Designing an antibody Fv against the molybdopterin synthase catalytic subunit

This site on the molybdopterin synthase catalytic subunit from Pseudomonadota asks a binder to cover a patch of aromatic rings, prolines and methionine without stranding the polar groups in and around it. A tyrosine hydroxyl, acidic side chains and exposed backbone all need partners if they are to give up their water.

The target sequence is MDVRVQEEPFDAAAEYAAFRAADGRGATVMFTGTVRGHGADADIAAMTLEHYPAMTGKVLEDIVAEARARWPLKAVRVIHRHGRLTPGEEIVLVLTAADHRHDAFAAAQFLMDWLKTKAPFWKREETASGPRWVGAKSSDDEAAARWEK

The starting Fv is VH: EVQLQESGPSLVKPSQTLSLTCSVTGDSVTAIWWSWIRKFPGNKLEYMGYISNKGSTYYHPSLKSRISITRDTSKNQYYLQLNSVTTEDTATYYCASILGYVWGAGTTVTVSS VL: DIVLTQSPATLSVTPGDSVSLSCRASQSIDTLLHWYQQKSHESPRLLIKYASTLMSGIPSRFSGSGSGTDFTLSINSVETEDFGMYFCQQLKTLPDTFGGGTKLEIK

Predicted starting complex, target first:
């Protein structure tokens, strides 16, 4: 099972260890994203990550399937959280394995770029001056768009 | 803050096409997913479908042959088209953000000769 | 499709009473259930997301509980502005479905 969507924390070290046990790989890439202690406004207390439960898993699986179609991946794991998160909590884990490092890196970057823009997640940050919705950034859209060819 | 407003005809004849517009306004709303929901006389709600941030769509199976949801990102609008309407399509139509956080005021459409 | 059955269809109460509204799903939907209030001539308002999470700005007299197939919306000490329709919605499986509603009315 390549994709998990969950509210509860995951153990990134344990997930990496289990993923690494697979045979036949030359390169492994691990990425994890965390809630920062400050954002553009420098005072984030918490964020709430909303998602569309009926579709989130399917969309993430479709994104992973596209990565497997583009690169010769030996293994893929994506774990994405939702709900209320505080600074230092891990939001997402991406693991890719391939014979060659270029493929593992490219797939991991593709997965993150498309997750940030195409997956049905929405972020609301709790700041010292109150809650606010965080919109998609043009840099995120530009990063995702380079994969459309 | 995000606001949604439906517009379109209040009366449509049977066999015609119902066309509605949802105008989206507000600051800081980014590419989330948008829905159409209708409420029949008698308080029955039906989820009609959505359009994603990428423009892909989902339609309720009972409507799939005659529904279309589209958007125009330059106008910040999305649309409902329902072909071959009957009196059973008489309802109040709402646009809403996915998950139901924000709803439009609703527009009542009567299908009648 | 997942059927949501709300009961009772109508609940007549006096302001100050405490009440519970039921929503039952035809199969497990985990905690993926929203509760809405709709007053006359208004659009639906989301009260509670994911069975038990109270939306910002909703009075604390509202609460939700349940998981699996049985869900409850509770109103502690009903106020006059609480009268209206209440709907549940499941978000586990497309198409999303709604309950038939409970009308909360003054006795």
């Amino acid at each position: 099972m390549d994709v998990r969507v969950q509210e509860e924390p995951f153990d990134a070290a344990a997930e990496y260890a289990a993923f690494r046990a697979a045979d036949g790989r030359g390169a492994t890439v691990m990425f994890t994203g965390t809630v920062r202690g400050h954002g553009a406004d420098a005072d984030i207390a918490a964020m709430t990550l909303e998602h569309y439960p009926a579709m989130t898993g399917k969309v993430l699986e479709d994104i992973v399937a596209e990565a497997r179609a583009r690169w010769p991946l030996k293994a893929v794991r994506v774990i994405h959280r939702h709900g209320r998160l505080t600074p230092g909590e891990e939001i997402v884990l991406v693991l890719t394995a391939a014979d060659h490092r270029h493929d593992a890196f490219a797939a991991a970057q593709f997965l993150m770029d498309w997750l940030k823009t195409k997956a049905p997640f929405w972020k609301r940050e709790e700041t010292a001056s109150g809650p606010r919705w965080v919109g998609a950034k043009s840099s995120d859209d530009e990063a995702a768009a380079r994969w459309e060819k | 803050e995000v606001q949604l407003q439906e517009s379109g005809p209040s009366l449509v004849k049977p066999s015609q096409t119902l066309s509605l517009t949802c105008s989206v306004t507000g600051d800081s709303v980014t590419a989330i997913w948008w829905s159409w929901i209708r409420k029949f006389p008698g308080n029955k709600l039906e989820y009609m479908g959505y359009i994603s941030n990428k423009g892909s769509t989902y339609y309720h199976p009972s409507l799939k042959s005659r529904i279309s949801i589209t958007r125009d990102t330059s106008k910040n609008q999305y649309y409902l088209q329902l072909n071959s309407v009957t009196t059973e399509d008489t309802a109040t139509y709402y646009c809403a953000s996915i998950l139901g956080y924000v709803w439009g005021a609703g527009t009542t459409v009567t299908v009648s000769s | 499709d997942i059927v949501l059955t709300q009961s009772p269809a109508t609940l007549s109460v006096t302001p100050g009473d405490s009440v519970s509204l039921s929503c039952r799903a035809s199969q497990s939907i985990d905690t993926l259930l929203h509760w809405y209030q709709q007053k006359s001539h208004e659009s639906p308002r989301l009260l509670i997301k994911y069975a038990s999470t109270l939306m910002s700005g909703i009075p604390s007299r509202f609460s939700g509980s349940g998981s699996g197939t049985d869900f409850t919306l509770s109103i502690n000490s009903v106020e006059t502005e609480d009268f209206g329709m209440y709907f549940c919605q499941q978000l586990k499986t497309l198409p999303d479905t709604f309950g038939g509603g409970t009308k909360l009315e003054i006795k």

HC and LC mark the binder's heavy and light chains, and numbering runs sequentially along each chain. All structures and binding effects here are computed predictions that experiments would have to confirm.

At the start, HC Trp33, Ile98 and Leu99 gather around target Tyr52 and Trp122. The light chain follows the target from Glu50 to Met55, with LC Lys49 forming a salt bridge to target Glu50.

The first trial changes HC leucine 99 to serine, LC leucine 91 to phenylalanine and LC lysine 92 to histidine. HC Leu99 rests against target Glu50, Tyr52 and Trp122, while LC Leu91 shares a backbone hydrogen bond with target Ala54, which LC Lys92 only grazes. Predicted affinity falls sharply, and no reliable binding geometry emerges. Losing the HC leucine's nonpolar surface could be responsible, but the three effects cannot be separated.

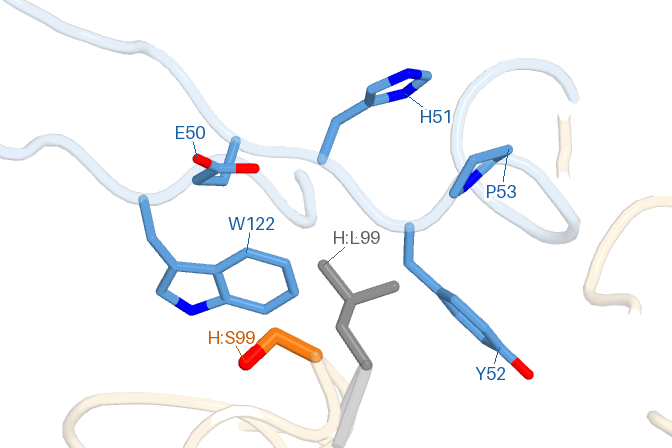
HC leucine 99 to serine, overlaid on the earlier pose near target Glu50, Tyr52 and Trp122, with the old side chain gray, the new one orange and target residues blue. These views use one predicted model apiece and draw its polar contacts as dashes; the discussion ignores those that don't recur across predictions.

Trial 2 takes HC alanine 31 to leucine, HC asparagine 53 to tyrosine and HC tyrosine 101 to arginine. The first two brush target Trp122 and Thr117 respectively, and the third hydrogen bonds to target Glu50. The combination is predicted to be severely damaging. The Fv cannot be placed with confidence, so nothing shows that the arginine finds the glutamate, and the two enlarged side chains may crowd the interface.

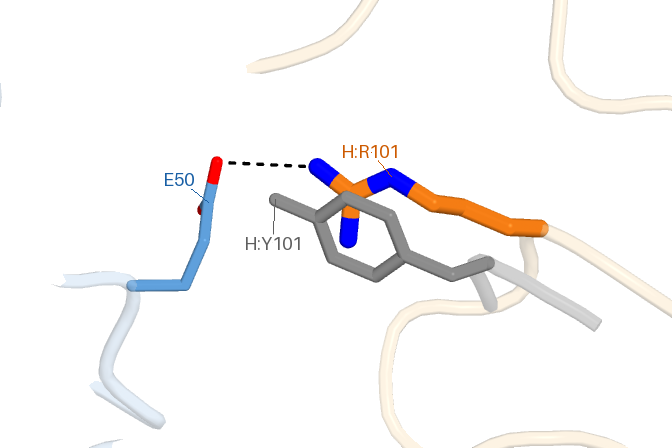
HC tyrosine 101 to arginine, beside target Glu50.

Trial 3 pairs HC isoleucine 32 to methionine with HC tryptophan 33 to phenylalanine. Both original residues touch target Trp122, and the tryptophan also spans target Tyr52, Met55 and Pro120. The pair scores below the starting design. Its contacts are uncertain, though a smaller ring would plausibly cover less of the patch.

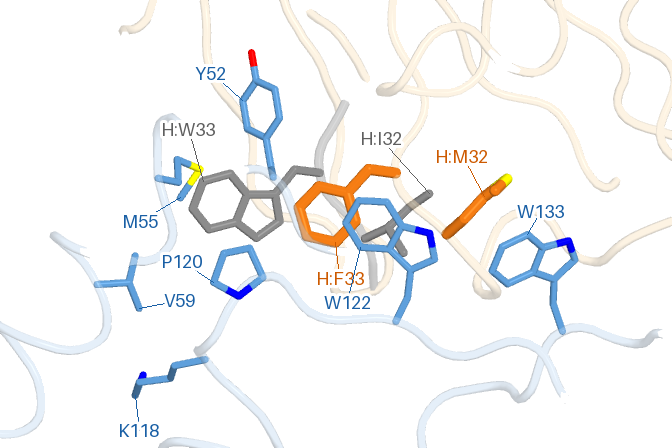
HC tryptophan 33 to phenylalanine and isoleucine 32 to methionine, with target Tyr52, Met55, Pro120 and Trp122.

In trial 4, the mutations are HC lysine 54 to arginine and HC isoleucine 98 to valine. The lysine has no consistent partner, while the isoleucine lies against target Tyr52 and Trp122. The change is predicted to be tolerated, with no real gain, and is not kept. Valine retains both contacts. Arginine hydrogen bonds to the backbone of target Lys116 and Thr117, leans on the latter and forms a salt bridge with target Asp141. Such bonds may do little more than repay the cost of displacing water.

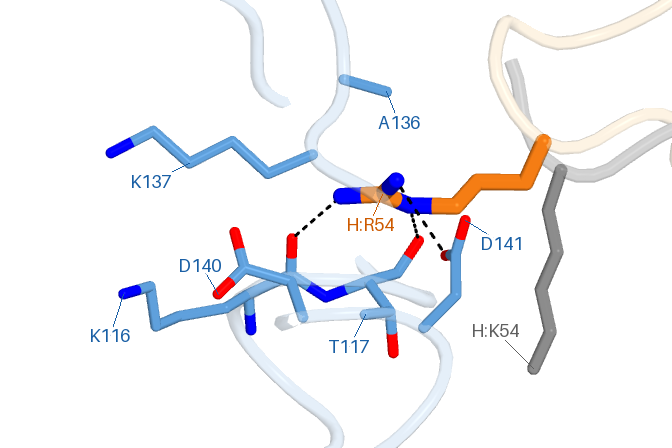
HC lysine 54 to arginine near target Lys116, Thr117 and Asp141, with the old binder overlaid on the new pose.

Trial 5 changes only HC tryptophan 33 to lysine, replacing the ring that bridges target Tyr52, Met55, Pro120 and Trp122. By the model, this Fv is much less likely to bind. It has no dependable pose, probably because a thin, charged chain is a poor substitute for an indole on a nonpolar surface.

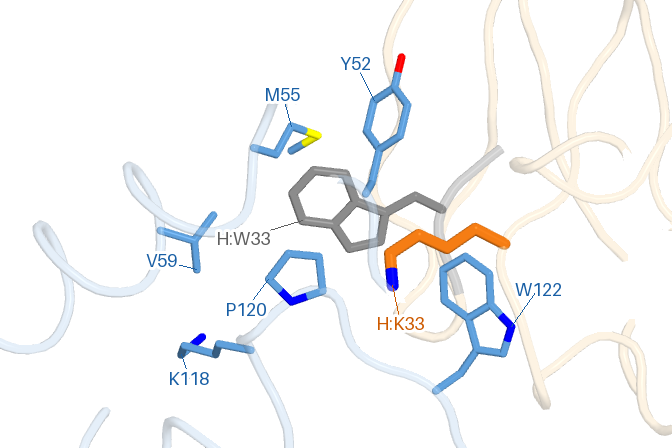
HC tryptophan 33 to lysine, among target Tyr52, Met55, Pro120 and Trp122.

Trial 6 combines HC tryptophan 33 to phenylalanine, over that same patch, with LC leucine 91 to phenylalanine, where the backbone bonds to target Ala54. The predicted effect is negative, and the placement is unresolved. Reduced coverage by the heavy chain or extra bulk on the light chain could each contribute.

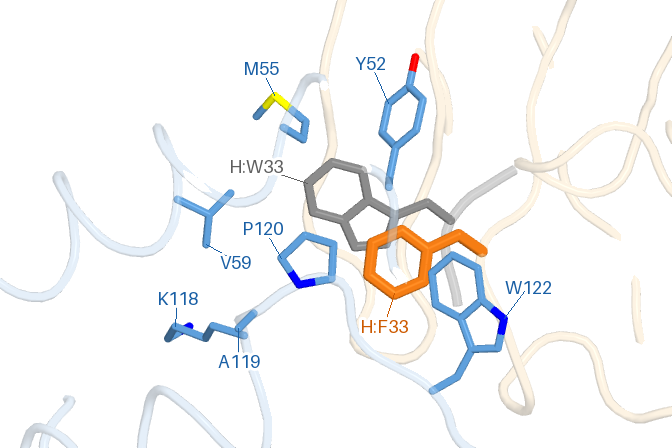
HC tryptophan 33 to phenylalanine, facing target Tyr52, Met55, Pro120 and Trp122.

Trial 7 alters two neighbours of target Trp122, taking HC isoleucine 32 to methionine and HC tryptophan 33 to tyrosine. It scores far below the starting design and yields no trustworthy contacts. Tyrosine is smaller than tryptophan and brings a hydroxyl that may lack a partner here.

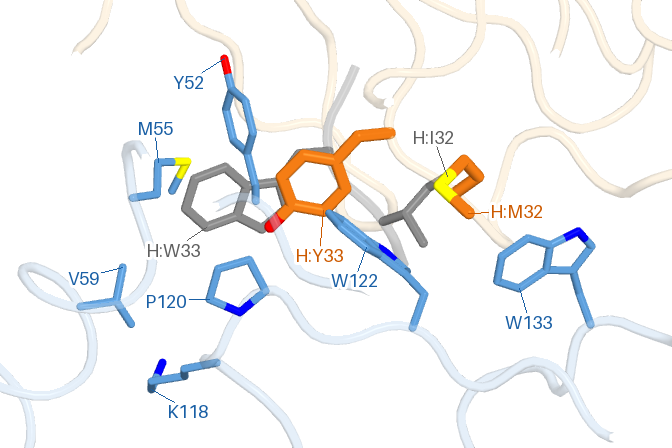
HC tryptophan 33 to tyrosine and isoleucine 32 to methionine, with target Tyr52, Pro120, Trp122 and Trp133.

Trial 8 joins HC tryptophan 33 to phenylalanine with LC leucine 91 to isoleucine and LC leucine 94 to glutamate. Alongside the tryptophan's patch, LC Leu91 bonds to the backbone of target Ala54, and LC Leu94 touches target Tyr52, Ala54 and Met55. Predicted affinity is essentially unchanged, so the start remains the best design so far.

The phenylalanine keeps only target Pro120 and Trp122, the glutamate keeps only target Met55, and the LC Lys49 salt bridge disappears. However, LC Ile91 preserves its backbone bond and joins HC Tyr47 against target Tyr52, while HC Tyr58 reaches target Met55. This repacking may compensate for the smaller ring.

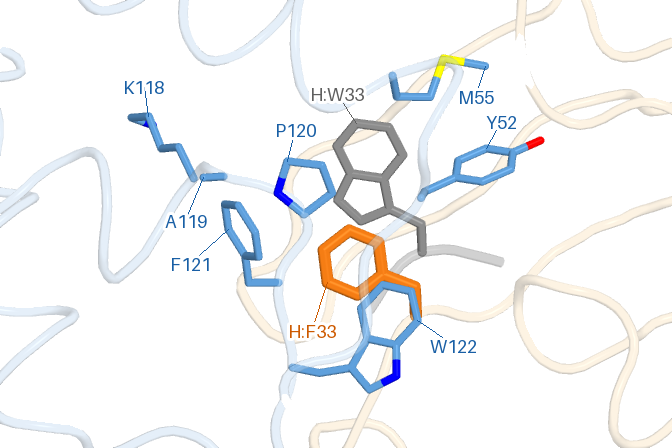
HC tryptophan 33 to phenylalanine, shown with target Tyr52, Met55, Pro120 and Trp122.

Trial 9 changes HC threonine 30 to valine, at a glancing contact with target Ala136, and HC tryptophan 33 to methionine, against target Tyr52, Met55, Pro120 and Trp122. Predicted affinity falls, with no well-defined complex. Methionine is hydrophobic, but its flexible chain probably cannot reproduce a broad, flat ring.

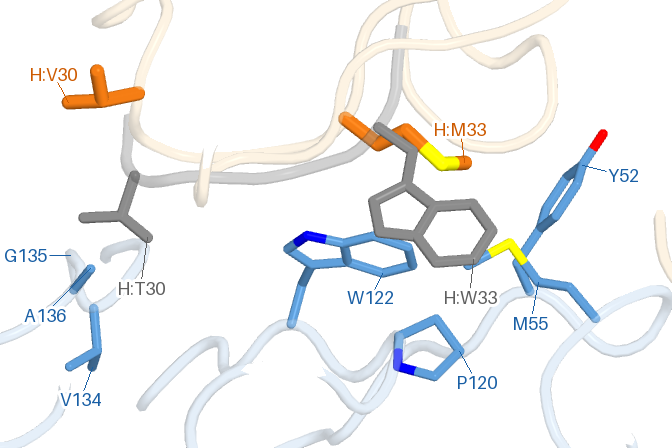
HC tryptophan 33 to methionine and threonine 30 to valine, near target Tyr52, Trp122 and Ala136.

Trial 10 makes one mutation, HC isoleucine 32 to tryptophan, at a contact with target Trp122. The predicted effect is strongly negative. There is no reliable structure to interpret, but the rigid indole may simply be too large for this space.

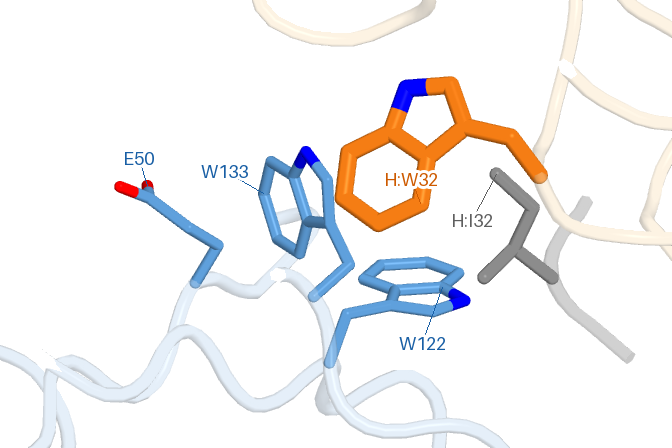
HC isoleucine 32 to tryptophan, with target Glu50, Trp122 and Trp133.

Trial 11 takes HC tyrosine 101 to histidine and LC aspartate 96 to glutamate. The original residues hydrogen bond to target Glu50 and Tyr52 respectively. Predicted affinity rises sharply, and this becomes the best design so far. LC Glu96 keeps the bond to target Tyr52 and now also lies against it, HC His101 only skims target Glu50, and the backbone of HC Ala31 gains a hydrogen bond to target Trp122. Glutamate's extra methylene may allow a more comfortable fit, although neither mutation is tested alone.

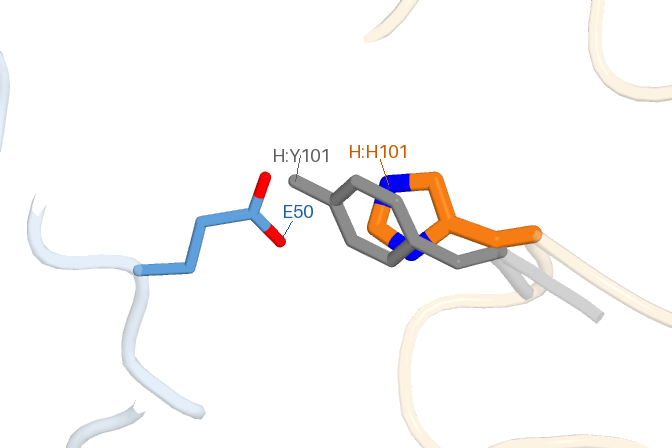
HC tyrosine 101 to histidine, beside target Glu50.

From that design, trial 12 changes HC alanine 31 to valine and LC glutamate 96 to tyrosine. The alanine's backbone bonds to target Trp122, and the glutamate engages target Tyr52. This variant is much less likely to bind, by the model, and its orientation is uncertain. A bulky ring may displace a well-placed hydrogen bond acceptor, or valine's branching may hinder the backbone's approach.

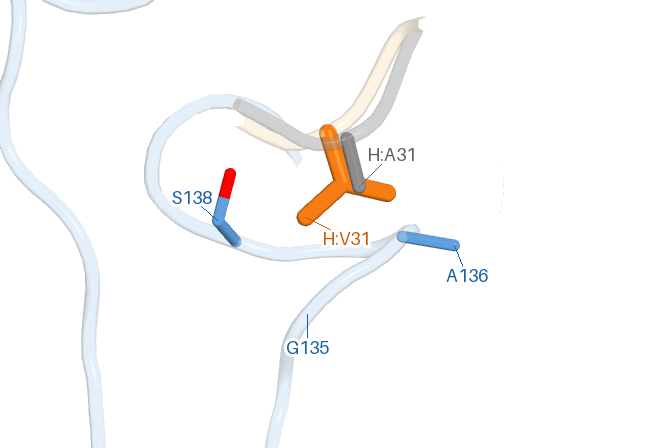
HC alanine 31 to valine, overlaid on the earlier pose near target Gly135, Ala136 and Ser138.

Trial 13 changes HC tyrosine 50 to tryptophan, LC leucine 32 to tyrosine and LC threonine 93 to isoleucine. The old tyrosine meets target Tyr52 and Met55, the leucine meets target Pro53, and the threonine hardly reaches target Ala54. The set is predicted to be advantageous, and all three are carried forward. HC Trp50 keeps the packing and adds a hydrogen bond to target Tyr52, while LC Tyr32 covers target His51 as well as Pro53. LC Lys49 and Leu91 also settle against target Glu50 and Tyr52 respectively. LC Ile93 stays peripheral, so the larger aromatics seem the likelier contributors, though their shares are unknown.

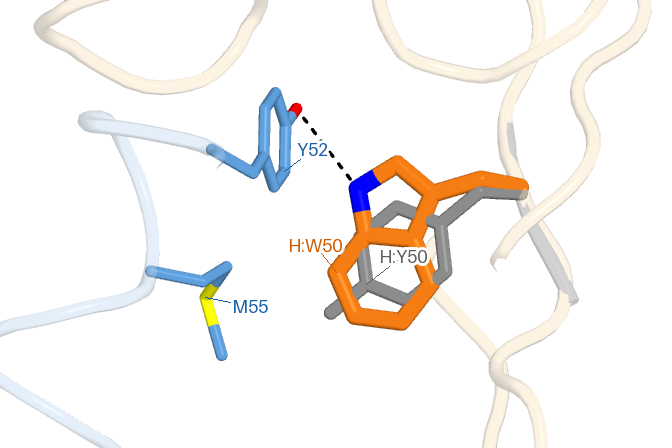
HC tyrosine 50 to tryptophan beside target Tyr52 and Met55, with the old binder overlaid on the new pose.

Trial 14 tests HC isoleucine 32 to methionine alone. In the best design so far, the isoleucine touches target Trp122 and Trp133. The variant scores above that design and replaces it. Methionine contacts only target Trp122, and LC Tyr50 gains packing against target Glu50. The contacts do not clearly explain the gain, though an unbranched chain may ease the fit. The result hints that replacing HC Trp33 drives the losses in trials 3 and 7, but those have a different background.

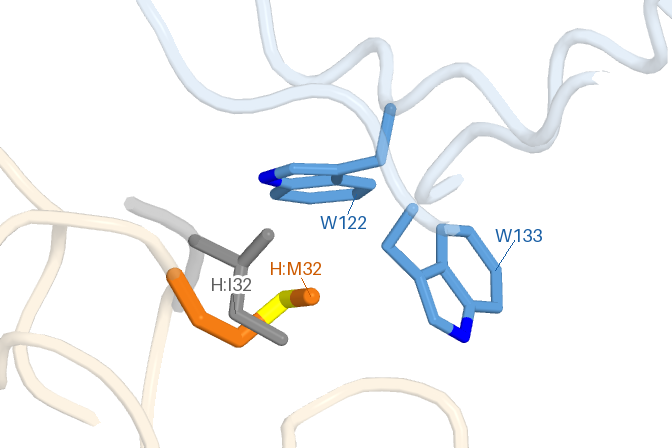
HC isoleucine 32 to methionine, with target Trp122 and Trp133.

Trial 15 takes HC tryptophan 33 to tyrosine, HC asparagine 53 to histidine and HC histidine 101 to tyrosine. By now the tryptophan also reaches target Val59, the asparagine bonds to the backbone of target Thr117, and the histidine bonds to target Glu50 and touches Trp133. Together the mutations are predicted to be very damaging. HC Tyr33 loses target Met55 and Val59, HC His53 loses the backbone bond, and HC Tyr101 holds target Glu50 but not Trp133. The HC Ala31 hydrogen bond and packing by HC Lys54 and LC Lys49 also vanish, suggesting a general loosening.

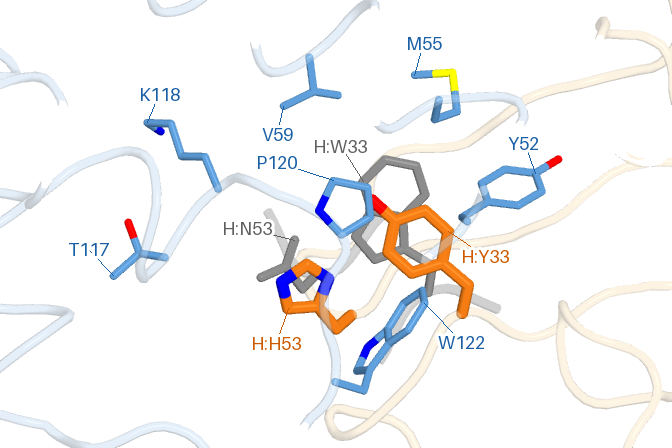
HC tryptophan 33 to tyrosine and asparagine 53 to histidine, near target Met55, Val59, Thr117 and Trp122.

Trial 16 changes HC tryptophan 33 to leucine, at the contact with target Tyr52, Met55, Val59, Pro120 and Trp122. Predicted affinity falls steeply. Leucine reaches only target Trp122, while HC Lys54 slips off target Thr117, HC Leu99 leaves target Tyr52, and HC His101 loses its bond to target Glu50. The indole appears to help seat the surrounding loops as well as cover the patch.

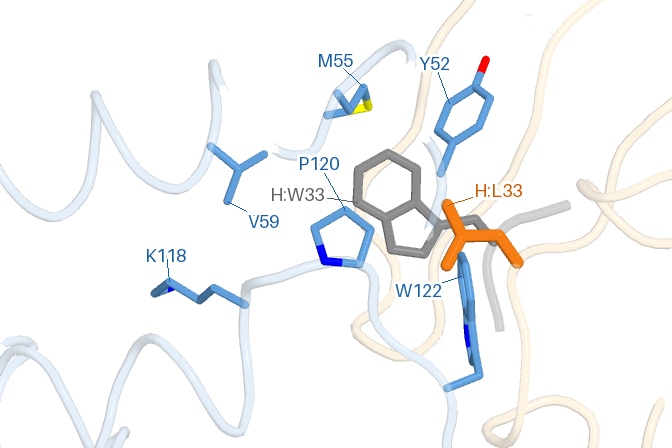
HC tryptophan 33 to leucine, among target Tyr52, Met55, Val59, Pro120 and Trp122.

The best design overall comes from trial 14. It carries HC Met32, Trp50 and His101 with LC Tyr32, Ile93 and Glu96, scores far above the start, and has a confidently predicted interface.

Its sequence is VH: EVQLQESGPSLVKPSQTLSLTCSVTGDSVTAMWWSWIRKFPGNKLEYMGWISNKGSTYYHPSLKSRISITRDTSKNQYYLQLNSVTTEDTATYYCASILGHVWGAGTTVTVSS VL: DIVLTQSPATLSVTPGDSVSLSCRASQSIDTYLHWYQQKSHESPRLLIKYASTLMSGIPSRFSGSGSGTDFTLSINSVETEDFGMYFCQQLKILPETFGGGTKLEIK

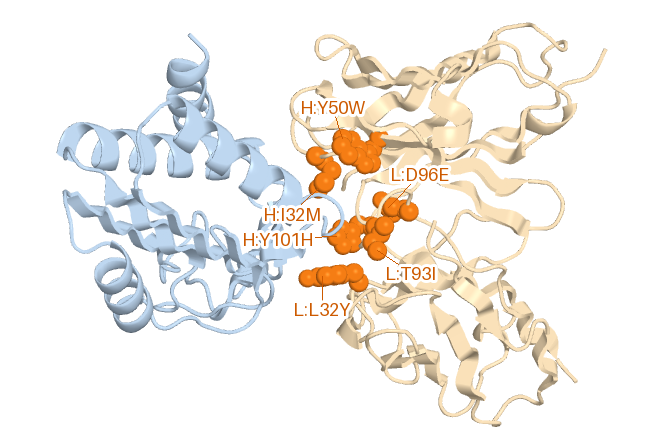
The whole final complex, with the target pale blue, the binder pale orange and side chains that differ from the start as orange spheres.

The predictions favor a binder built around target Tyr52 and Trp122. HC Trp33 supplies a broad ring across both, supported by aliphatic side chains at HC 98 and 99 and a flexible methionine at HC 32. Target Tyr52 seems best served by partners that both pack and hydrogen bond, as HC Trp50 and LC Glu96 do, while an aromatic at LC 32 covers target His51 and Pro53.

Around that core, the favored design pairs target Glu50 with HC His101 and LC Lys49, and target Asp141 with a basic residue at HC 54. Hydrogen bonds involving backbone link HC Ala31, HC Asn53, LC Tyr50 and LC Leu91 to target Trp122, Thr117, His51 and Ala54 respectively.

The clearest things to avoid are tryptophan at HC 32 and lysine or leucine at HC 33, where even phenylalanine breaks even only alongside particular light-chain mutations. On the weaker evidence of combined mutations, the predictions also disfavor tyrosine or methionine at HC 33, larger residues at HC 31 and 53, serine at HC 99, arginine at HC 101, and aromatic rings at LC 91 and 96.